# Substitutions in a minibinder against an OCP N-terminal domain-containing protein

This site asks a binder to cover nonpolar side chains while accommodating the carboxylates, amides and exposed backbone among them. The target is an OCP N-terminal domain-containing protein from Cyanobacteriota, and the surface combines several helices with a proline-rich loop.

Target sequence: MTYTVDEATRPALETFQRFDVDTQLALLWFGYLDLKEQLKPAPPLSVETPAKAVFDQFLDLSQEEQLKAQRDIINGAANNISQTYNSLSPNAKLDVWFLLAQGMEDGSIIQVPSDYQLPGETDEFVALIKNLEFEQRINFMLSAVEAMG

Starting minibinder, 87 residues: MKLTKEELKEFLIKASEDFQKSGSKADFKAFLRAAIKALKENGYKLDYLKGFPKSDKELDEKYDSDDSDYPGDYSIFMIRLMILINN

The two are predicted to dock like this:
């Protein structure tokens, strides 16, 4: 089944897509931090998944190359990591970003600097997200990761 | 049987162990059956989880085909179930 953008999430998705790529990456990180306490305990994933295959490619890269690869996925660059990502199901695409965020937490993936501050233009988006219920927020996240590229 | 939120989360992790080791569709489906049953017995409404099977029949219909991405679904379903239990 083709996924459908939820009417409640459409304004958030449209706003998100207007930000530059590095602002989008930062928003994904801060969104993960906001959700992570409700994700505990997260079971370790030991099974080979399509998302894990993409994540493992990131682990082979330098931190500078990891940041470029994240930008490349969002921008739809014509390279191997982006093309592999684009072949994934919506759930697998979201799983890639959860794995990347977990890697940012443990240091295996390049981190958002601790002193980073979101641009003031993101205040409207943050307010939109704070008004979403959890399932709407998950639906927004699925829509955002599917629309990349 | 009624479980606390923490006991239910531990149950779900325990129920997923075979799948985590094997990666097989059969073990994935066994996990979902156990999860659906445990959540319903503890009063959780699964209607809020778009795309999540809400019965053994829906589970079989969704995953009987060879082209299902059940490993990708597992990760996101577990995340959504943890959020459901915590709210």
């Amino acid at each position: 089944m083709t996924y459908t953008v939820d009417e409640a999430t459409r304004p958030a998705l449209e706003t998100f897509q207007r930000f530059d790529v590095d602002t989008q990456l930062a928003l994904l990180w801060f969104g993960y931090l906001d959700l992570k306490e409700q994700l505990k305990p997260a079971p370790p994933l030991s099974v080979e998944t399509p998302a894990k295959a993409v994540f493992d490619q990131f682990l082979d890269l330098s931190q500078e190359e990891q940041l470029k690869a994240q930008r490349d996925i969002i921008n739809g660059a014509a390279n191997n990591i982006s093309q592999t990502y684009n072949s994934l199901s919506p759930n697998a695409k979201l799983d890639v970003w959860f794995l990347l965020a977990q890697g940012m937490e443990d240091g295996s993936i390049i981190q958002v600097p601790s002193d980073y501050q979101l641009p003031g233009e993101t205040d409207e988006f943050v307010a939109l997200i704070k008004n979403l219920e959890f399932e709407q927020r998950i639906n927004f996240m699925l829509s955002a990761v599917e629309a990349m590229g | 049987m009624k479980l606390t939120k923490e006991e239910l989360k531990e149950f779900l992790i325990k129920a997923s162990e075979d799948f985590q080791k094997s990666g097989s569709k059969a073990d994935f489906k066994a996990f979902l059956r156990a999860a659906i049953k445990a959540l319903k017995e503890n009063g959780y409404k699964l209607d809020y989880l778009k795309g999540f099977p809400k019965s053994d029949k829906e589970l079989d219909e969704k995953y009987d085909s060879d082209d299902s991405d059940y490993p990708g679904d597992y990760s996101i379903f577990m995340i959504r179930l943890m959020i459901l239990i915590n709210n």

All structures and binding outcomes here are computational predictions, and none has been measured.

At the start, binder helix 4 supplies most of the interface. Its Ile76, Ile79 and Ile83 cover target Leu39, Leu94, Phe98, Phe134 and Ile138, and its Arg80 forms a salt bridge with target Glu135. Binder helix 1 rests against target Pro41. Each trial is compared with the parent, meaning the best design so far.

## Trial 1: tyrosine in place of Phe77

Tyrosine at binder position 77 is predicted to stabilize the complex and is carried forward. The phenylalanine has no consistent target contact, and the tyrosine only grazes target Asn91. Its hydroxyl may suit that polar neighbour, but the effect could be indirect, since binder Leu49 also gains contact with target Glu135.

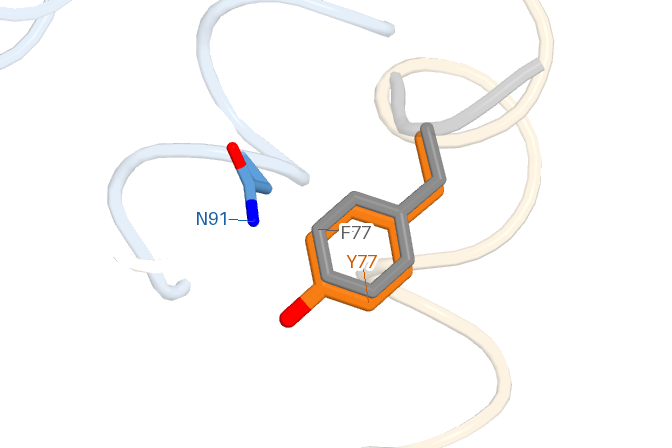
Tyrosine (orange) in place of Phe77 (gray), with target Asn91 (blue). These views use one predicted model apiece and draw its polar contacts as dashes; only those that persist from model to model count as bonds in the text.

## Trial 2: leucine in place of Pro71, histidine in place of Ser75

With Leu71 and His75, the design is a far better predicted binder and becomes the parent. Histidine keeps serine's hydrogen bond to target Asp95 and adds packing against target Leu45, so its ring appears to serve both polar and nonpolar neighbours. Leu71, like the proline, only skims the target around Thr49. Elsewhere, binder Phe19 and Gln20 gain contacts with target Val47 and Ser46, respectively. This trial alone cannot divide the credit.

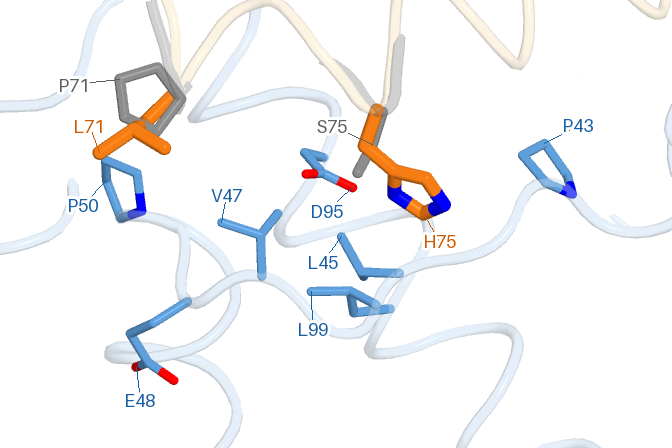
Leucine in place of Pro71 and histidine in place of Ser75, with target Leu45, Val47, Pro50 and Asp95.

## Trial 3: serine in place of Ile76

Serine at position 76 is predicted to diminish binding greatly. The isoleucine lies across target Asn91, Leu94, Asp95 and Phe98, whereas serine reaches only Asn91. Its new hydrogen bond there probably cannot repay the lost nonpolar burial.

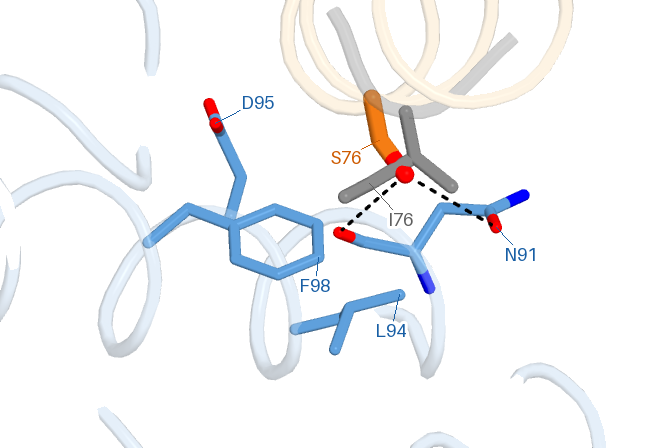
Serine in place of Ile76, with target Asn91, Leu94, Asp95 and Phe98.

## Trial 4: glutamate in place of Asp73

The Glu73 variant ranks lower than the parent. It keeps aspartate's hydrogen bond to target Asn91 and adds one to target Ser89, so its own contacts do not explain the decline. The cost may lie in ordering a longer side chain, or in binder Ile76 parting from target Phe98.

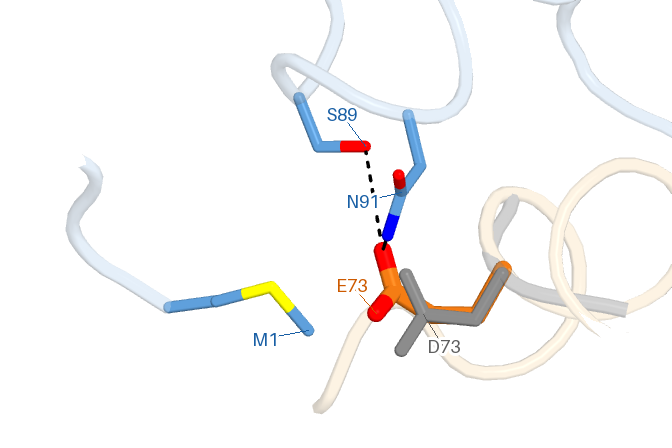
Glutamate in place of Asp73, with target Ser89 and Asn91.

## Trial 5: tryptophan in place of Lys9, threonine in place of Asp69

Together, Trp9 and Thr69 leave predicted binding about unchanged, and neither is kept. Lysine's packing on target Pro41 and aspartate's hydrogen bond to target Ser89 both disappear. The binder shifts, and new contacts with target Pro43 and Leu45 may compensate.

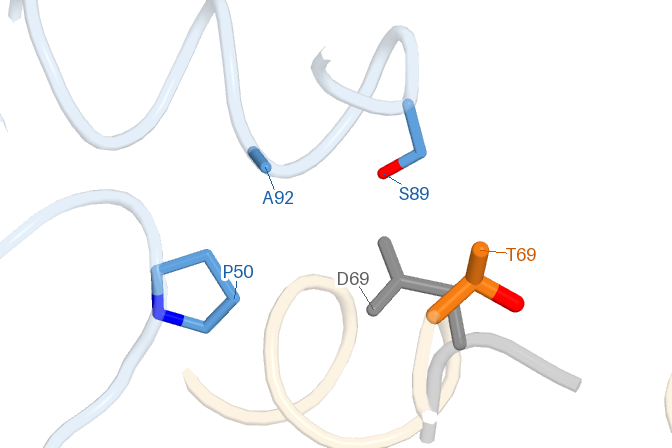
Threonine in place of Asp69, with target Pro50, Ser89 and Ala92.

## Trial 6: arginine in place of Ile83

The calculation strongly disfavors arginine at position 83. The parent's isoleucine nestles among target Gln38, Leu39, Phe134 and Ile138. The variant cannot be placed reliably, so its contacts are unknown, but a long, charged side chain probably fits this largely nonpolar patch badly.

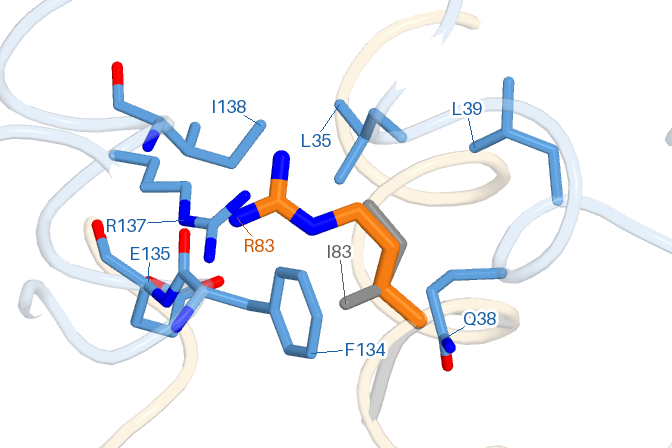
Arginine in place of Ile83, overlaid on the parent's pose, with target Gln38, Leu39, Phe134 and Ile138.

## Trial 7: isoleucine in place of Lys9

With Ile9, the design ranks about level with the parent, which is retained. Either side chain rests on target Pro41. Together with the tryptophan variant, this suggests that the position does not need a positive charge.

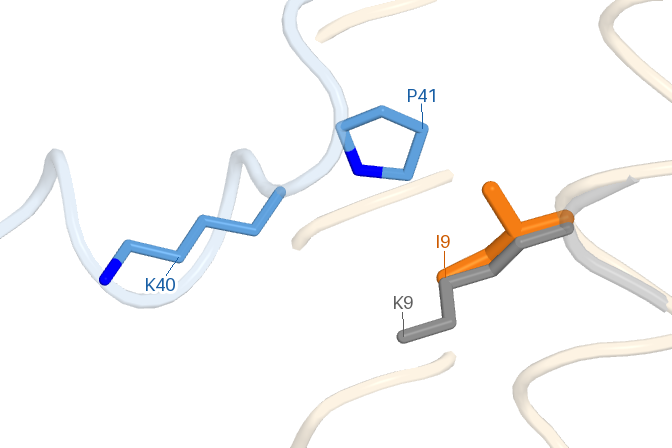
Isoleucine in place of Lys9, with target Lys40 and Pro41.

## Trial 8: glutamine in place of Asn87

Glutamine at the binder's C terminus makes little predicted difference and is not adopted. Both amides lie against target Phe134, and the extra methylene finds no new partner.

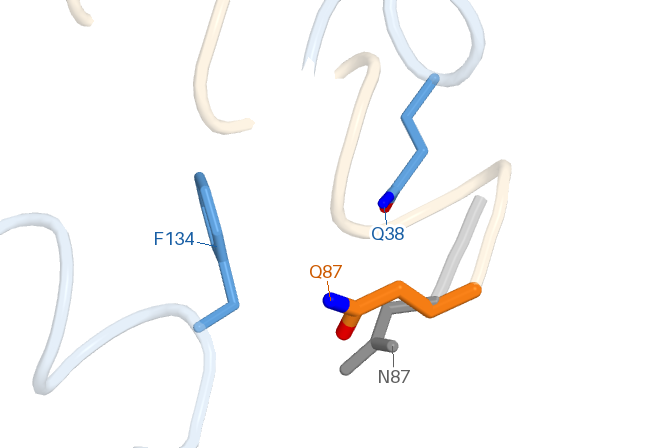
Glutamine in place of Asn87, with target Gln38 and Phe134.

## Trial 9: tyrosine in place of Phe19, phenylalanine in place of Gly23

Combining Tyr19 with Phe23 gives a much poorer predicted binder. Position 19 loses its hold on target Val47, while the new ring at 23 merely brushes target Ser46. Binder Gln20 and Tyr74 also lose hydrogen bonds to the target loop. Added bulk at either position may disturb the fit of helix 1.

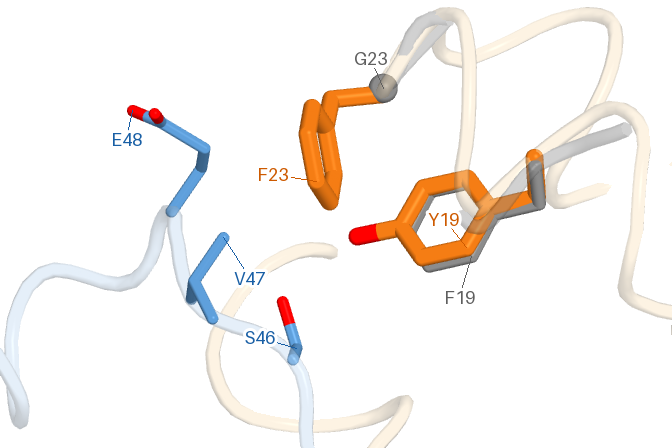
Tyrosine in place of Phe19 and phenylalanine in place of Gly23, with target Ser46, Val47 and Glu48.

## Trial 10: aspartate in place of Ser16, arginine in place of Lys62

Asp16 and Arg62 together are predicted to destabilize the complex substantially. Serine lightly touches target Pro44, whereas aspartate presses against target Pro43, whose ring offers a carboxylate no hydrogen bond. Arginine gives up only a faint contact with target Met1. Partial burial of the acid is a plausible cause, though neither substitution is tested alone.

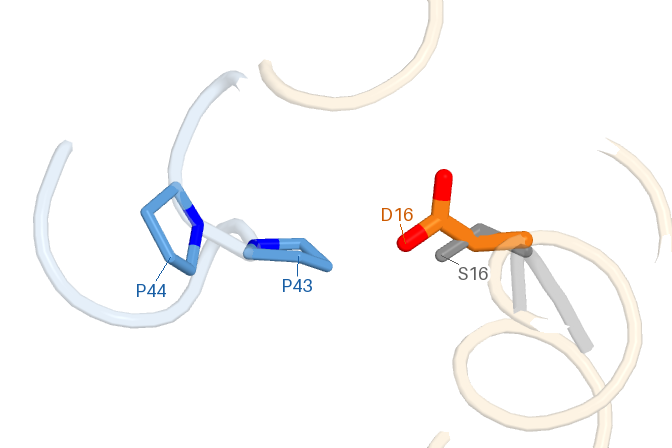
Aspartate in place of Ser16, with target Pro43 and Pro44.

## Trial 11: histidine in place of Leu49, tryptophan in place of Arg80

The variant with His49 and Trp80 ranks far lower. In the parent, Leu49 leans on target Glu135, while Arg80 pairs with that carboxylate and lies along target Ile138. No dependable pose emerges for the variant. Tryptophan cannot form the salt bridge, but either substitution could be responsible.

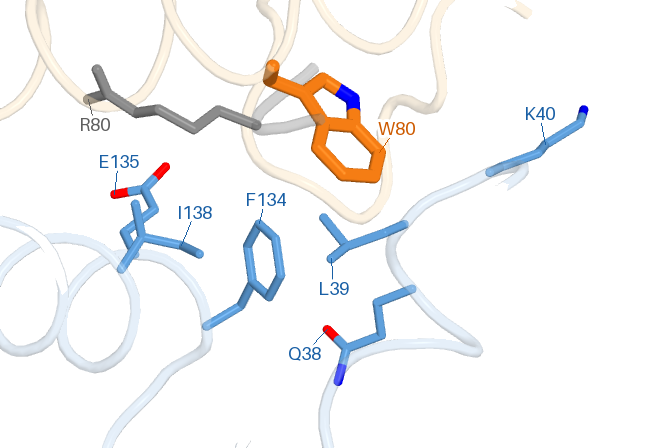
Tryptophan in place of Arg80, with target Phe134, Glu135 and Ile138.

## Trial 12: arginine in place of Tyr74, phenylalanine in place of Ile83

Introducing Arg74 and Phe83 is predicted to diminish binding sharply. Arginine still meets target Leu45, but its hydrogen bond moves from the backbone of target Pro44 to that of Pro43. Phenylalanine retains target Gln38 and Phe134 while losing Leu39 and Ile138. Shape may therefore matter alongside hydrophobicity at position 83, although the arginine confounds that reading.

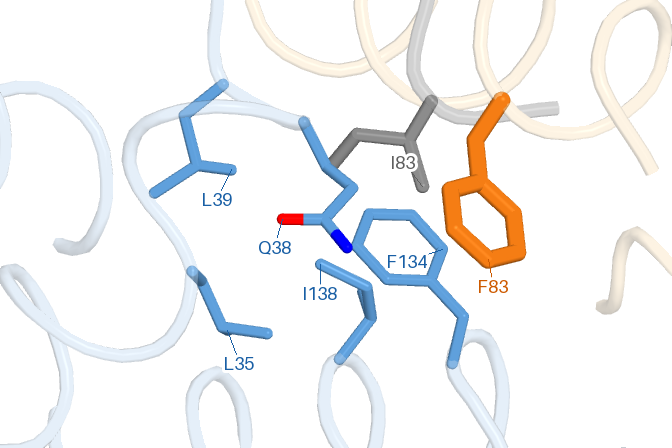
Phenylalanine in place of Ile83, with target Gln38, Leu39, Phe134 and Ile138.

## Trial 13: glutamate in place of Tyr48

Glutamate at binder position 48 is neither favored nor disfavored, so tyrosine stays. Both residues make only glancing contact with target Glu135, perhaps too little for the like charges to matter.

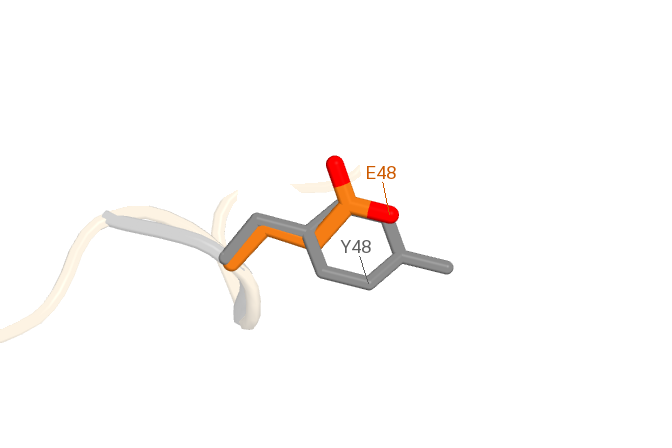
Glutamate in place of binder Tyr48, with no target residue near enough to draw.

## Trial 14: lysine in place of Met82

Lysine at position 82 yields a poorer predicted binder. Methionine sits loosely by target Gln38, Leu39, Pro41 and Pro43, while lysine skirts target Glu37, Gln38 and Lys40. The pose shifts, and binder Lys9 and Ile13 leave target Pro41. A nonpolar side chain here may help seat the binder despite its light contacts.

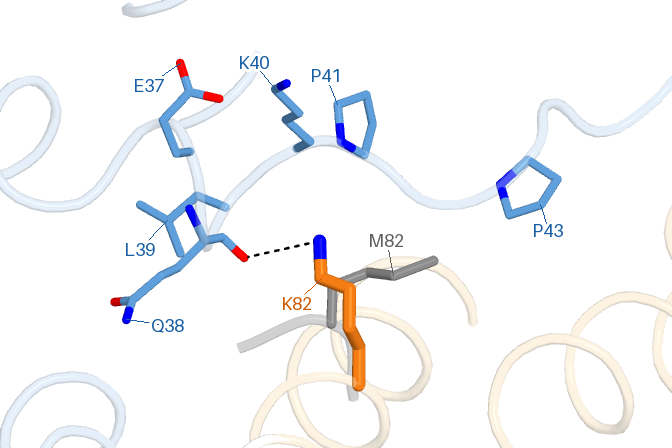
Lysine in place of Met82, with target Glu37, Leu39, Lys40 and Pro41.

## Trial 15: tryptophan in place of Ser16, histidine in place of Ile76

Trp16 with His76 is heavily disfavored by the calculation. The variant's pose is too uncertain to assign contacts. Tryptophan may crowd target Pro44, and histidine brings a polar ring to where isoleucine covers target Leu94 and Phe98. Both ideas fit the earlier trials at these positions, but neither is isolated here.

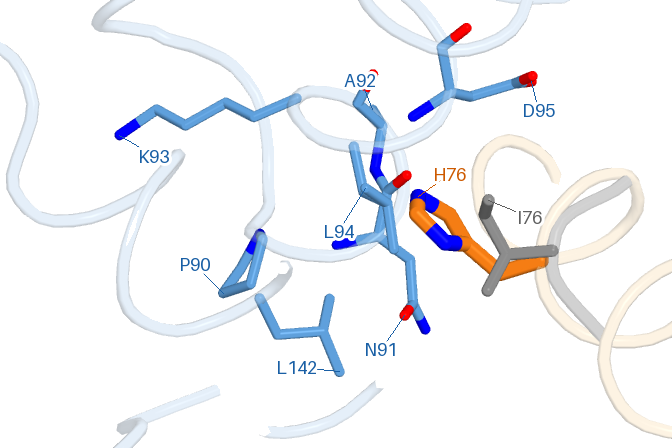
Histidine in place of Ile76, overlaid on the parent's pose, with target Asn91, Leu94 and Asp95.

## Trial 16: serine in place of His75

Restoring Ser75 is predicted to destabilize the complex. The hydrogen bond to target Asp95 survives, but this position's packing against target Leu45 and Asp95 is lost. Because Leu71 remains, the reversal shows that histidine itself contributes to the gain in trial 2, probably by filling space that serine leaves open.

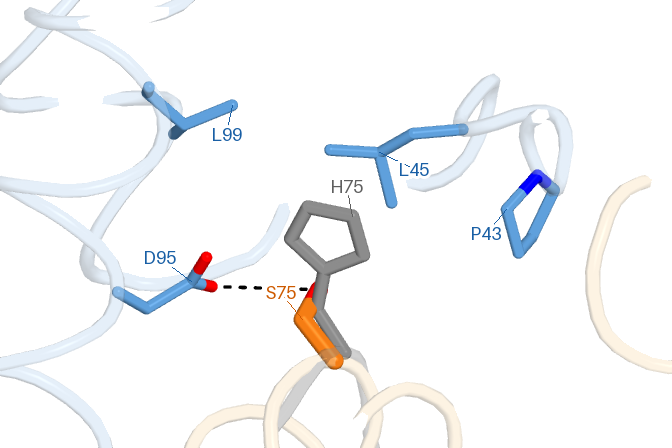
Serine in place of His75, with target Leu45, Asp95 and Leu99.

## Trial 17: isoleucine in place of Gln20, serine in place of Asp69

With Ile20 and Ser69, the design ranks much lower. Glutamine hydrogen-bonds to target Ser46 and the backbone of Val47, whereas isoleucine has no polar side-chain group and hardly reaches the loop. Serine loses the bond to target Ser89. That loss is tolerated in trial 5, making position 20 the likelier cause.

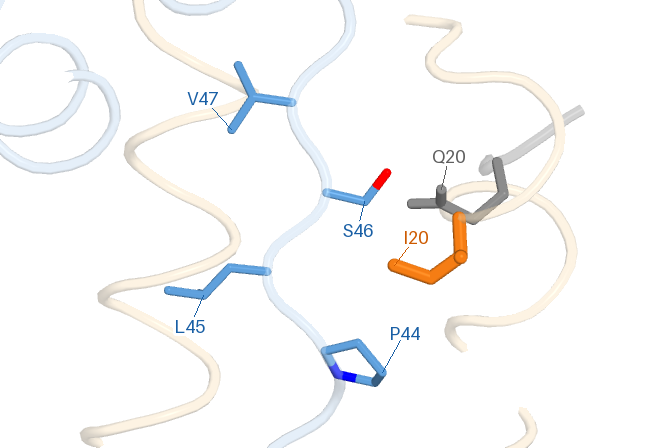
Isoleucine in place of Gln20, with target Pro44, Leu45, Ser46 and Val47.

## Trial 18: aspartate in place of Phe19, phenylalanine in place of Lys62

Predicted binding diminishes steeply with Asp19 and Phe62. Aspartate abandons the nonpolar contact with target Val47, and the new packing of Phe62 on target Met1 does not rescue the design. As in trial 9, replacing Phe19 coincides with lost hydrogen bonds to the target loop, suggesting that its ring helps align this edge.

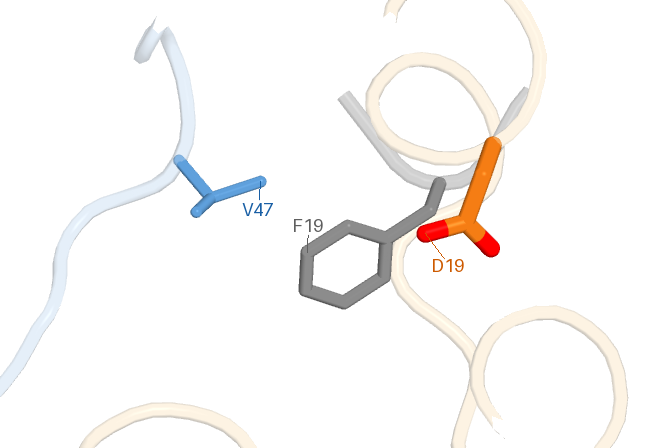
Aspartate in place of Phe19, with target Val47.

## The resulting design

The best design is the one from trial 2, carrying Leu71, His75 and Tyr77. It is a far better predicted binder than the starting design, and its interface is modelled with confidence.

Final sequence: MKLTKEELKEFLIKASEDFQKSGSKADFKAFLRAAIKALKENGYKLDYLKGFPKSDKELDEKYDSDDSDYLGDYHIYMIRLMILINN

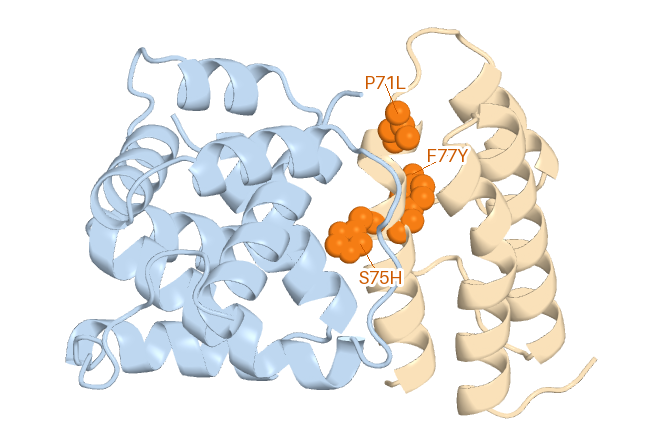
The final complex, with the target pale blue, the binder pale orange and the substituted side chains as orange spheres.

## What this target wants from a binder

The predictions favor aliphatic side chains along binder helix 4, especially Ile76 against target Leu94 and Phe98, and Ile83 among target Leu39, Phe134 and Ile138. Around them, they prefer histidine at 75 to span target Leu45 and Asp95, the short aspartate at 73 for target Asn91, tyrosine at 77 and methionine at 82.

Paired substitutions give less direct support for binder Arg80 opposite target Glu135. The same holds along the target loop for binder Phe19, the hydrogen-bonding Gln20 and Tyr74, and a small, neutral residue at 16. Binder positions 9, 48 and 87 tolerate the replacements tried.

The predictions argue against shrinking Ile76 to a polar residue, putting positive charge at 82 or 83, and lengthening Asp73. An extra hydrogen bond alone is a poor guide to predicted binding here: the variants that add one at 73 or 76 also lose nonpolar packing, and both rank lower.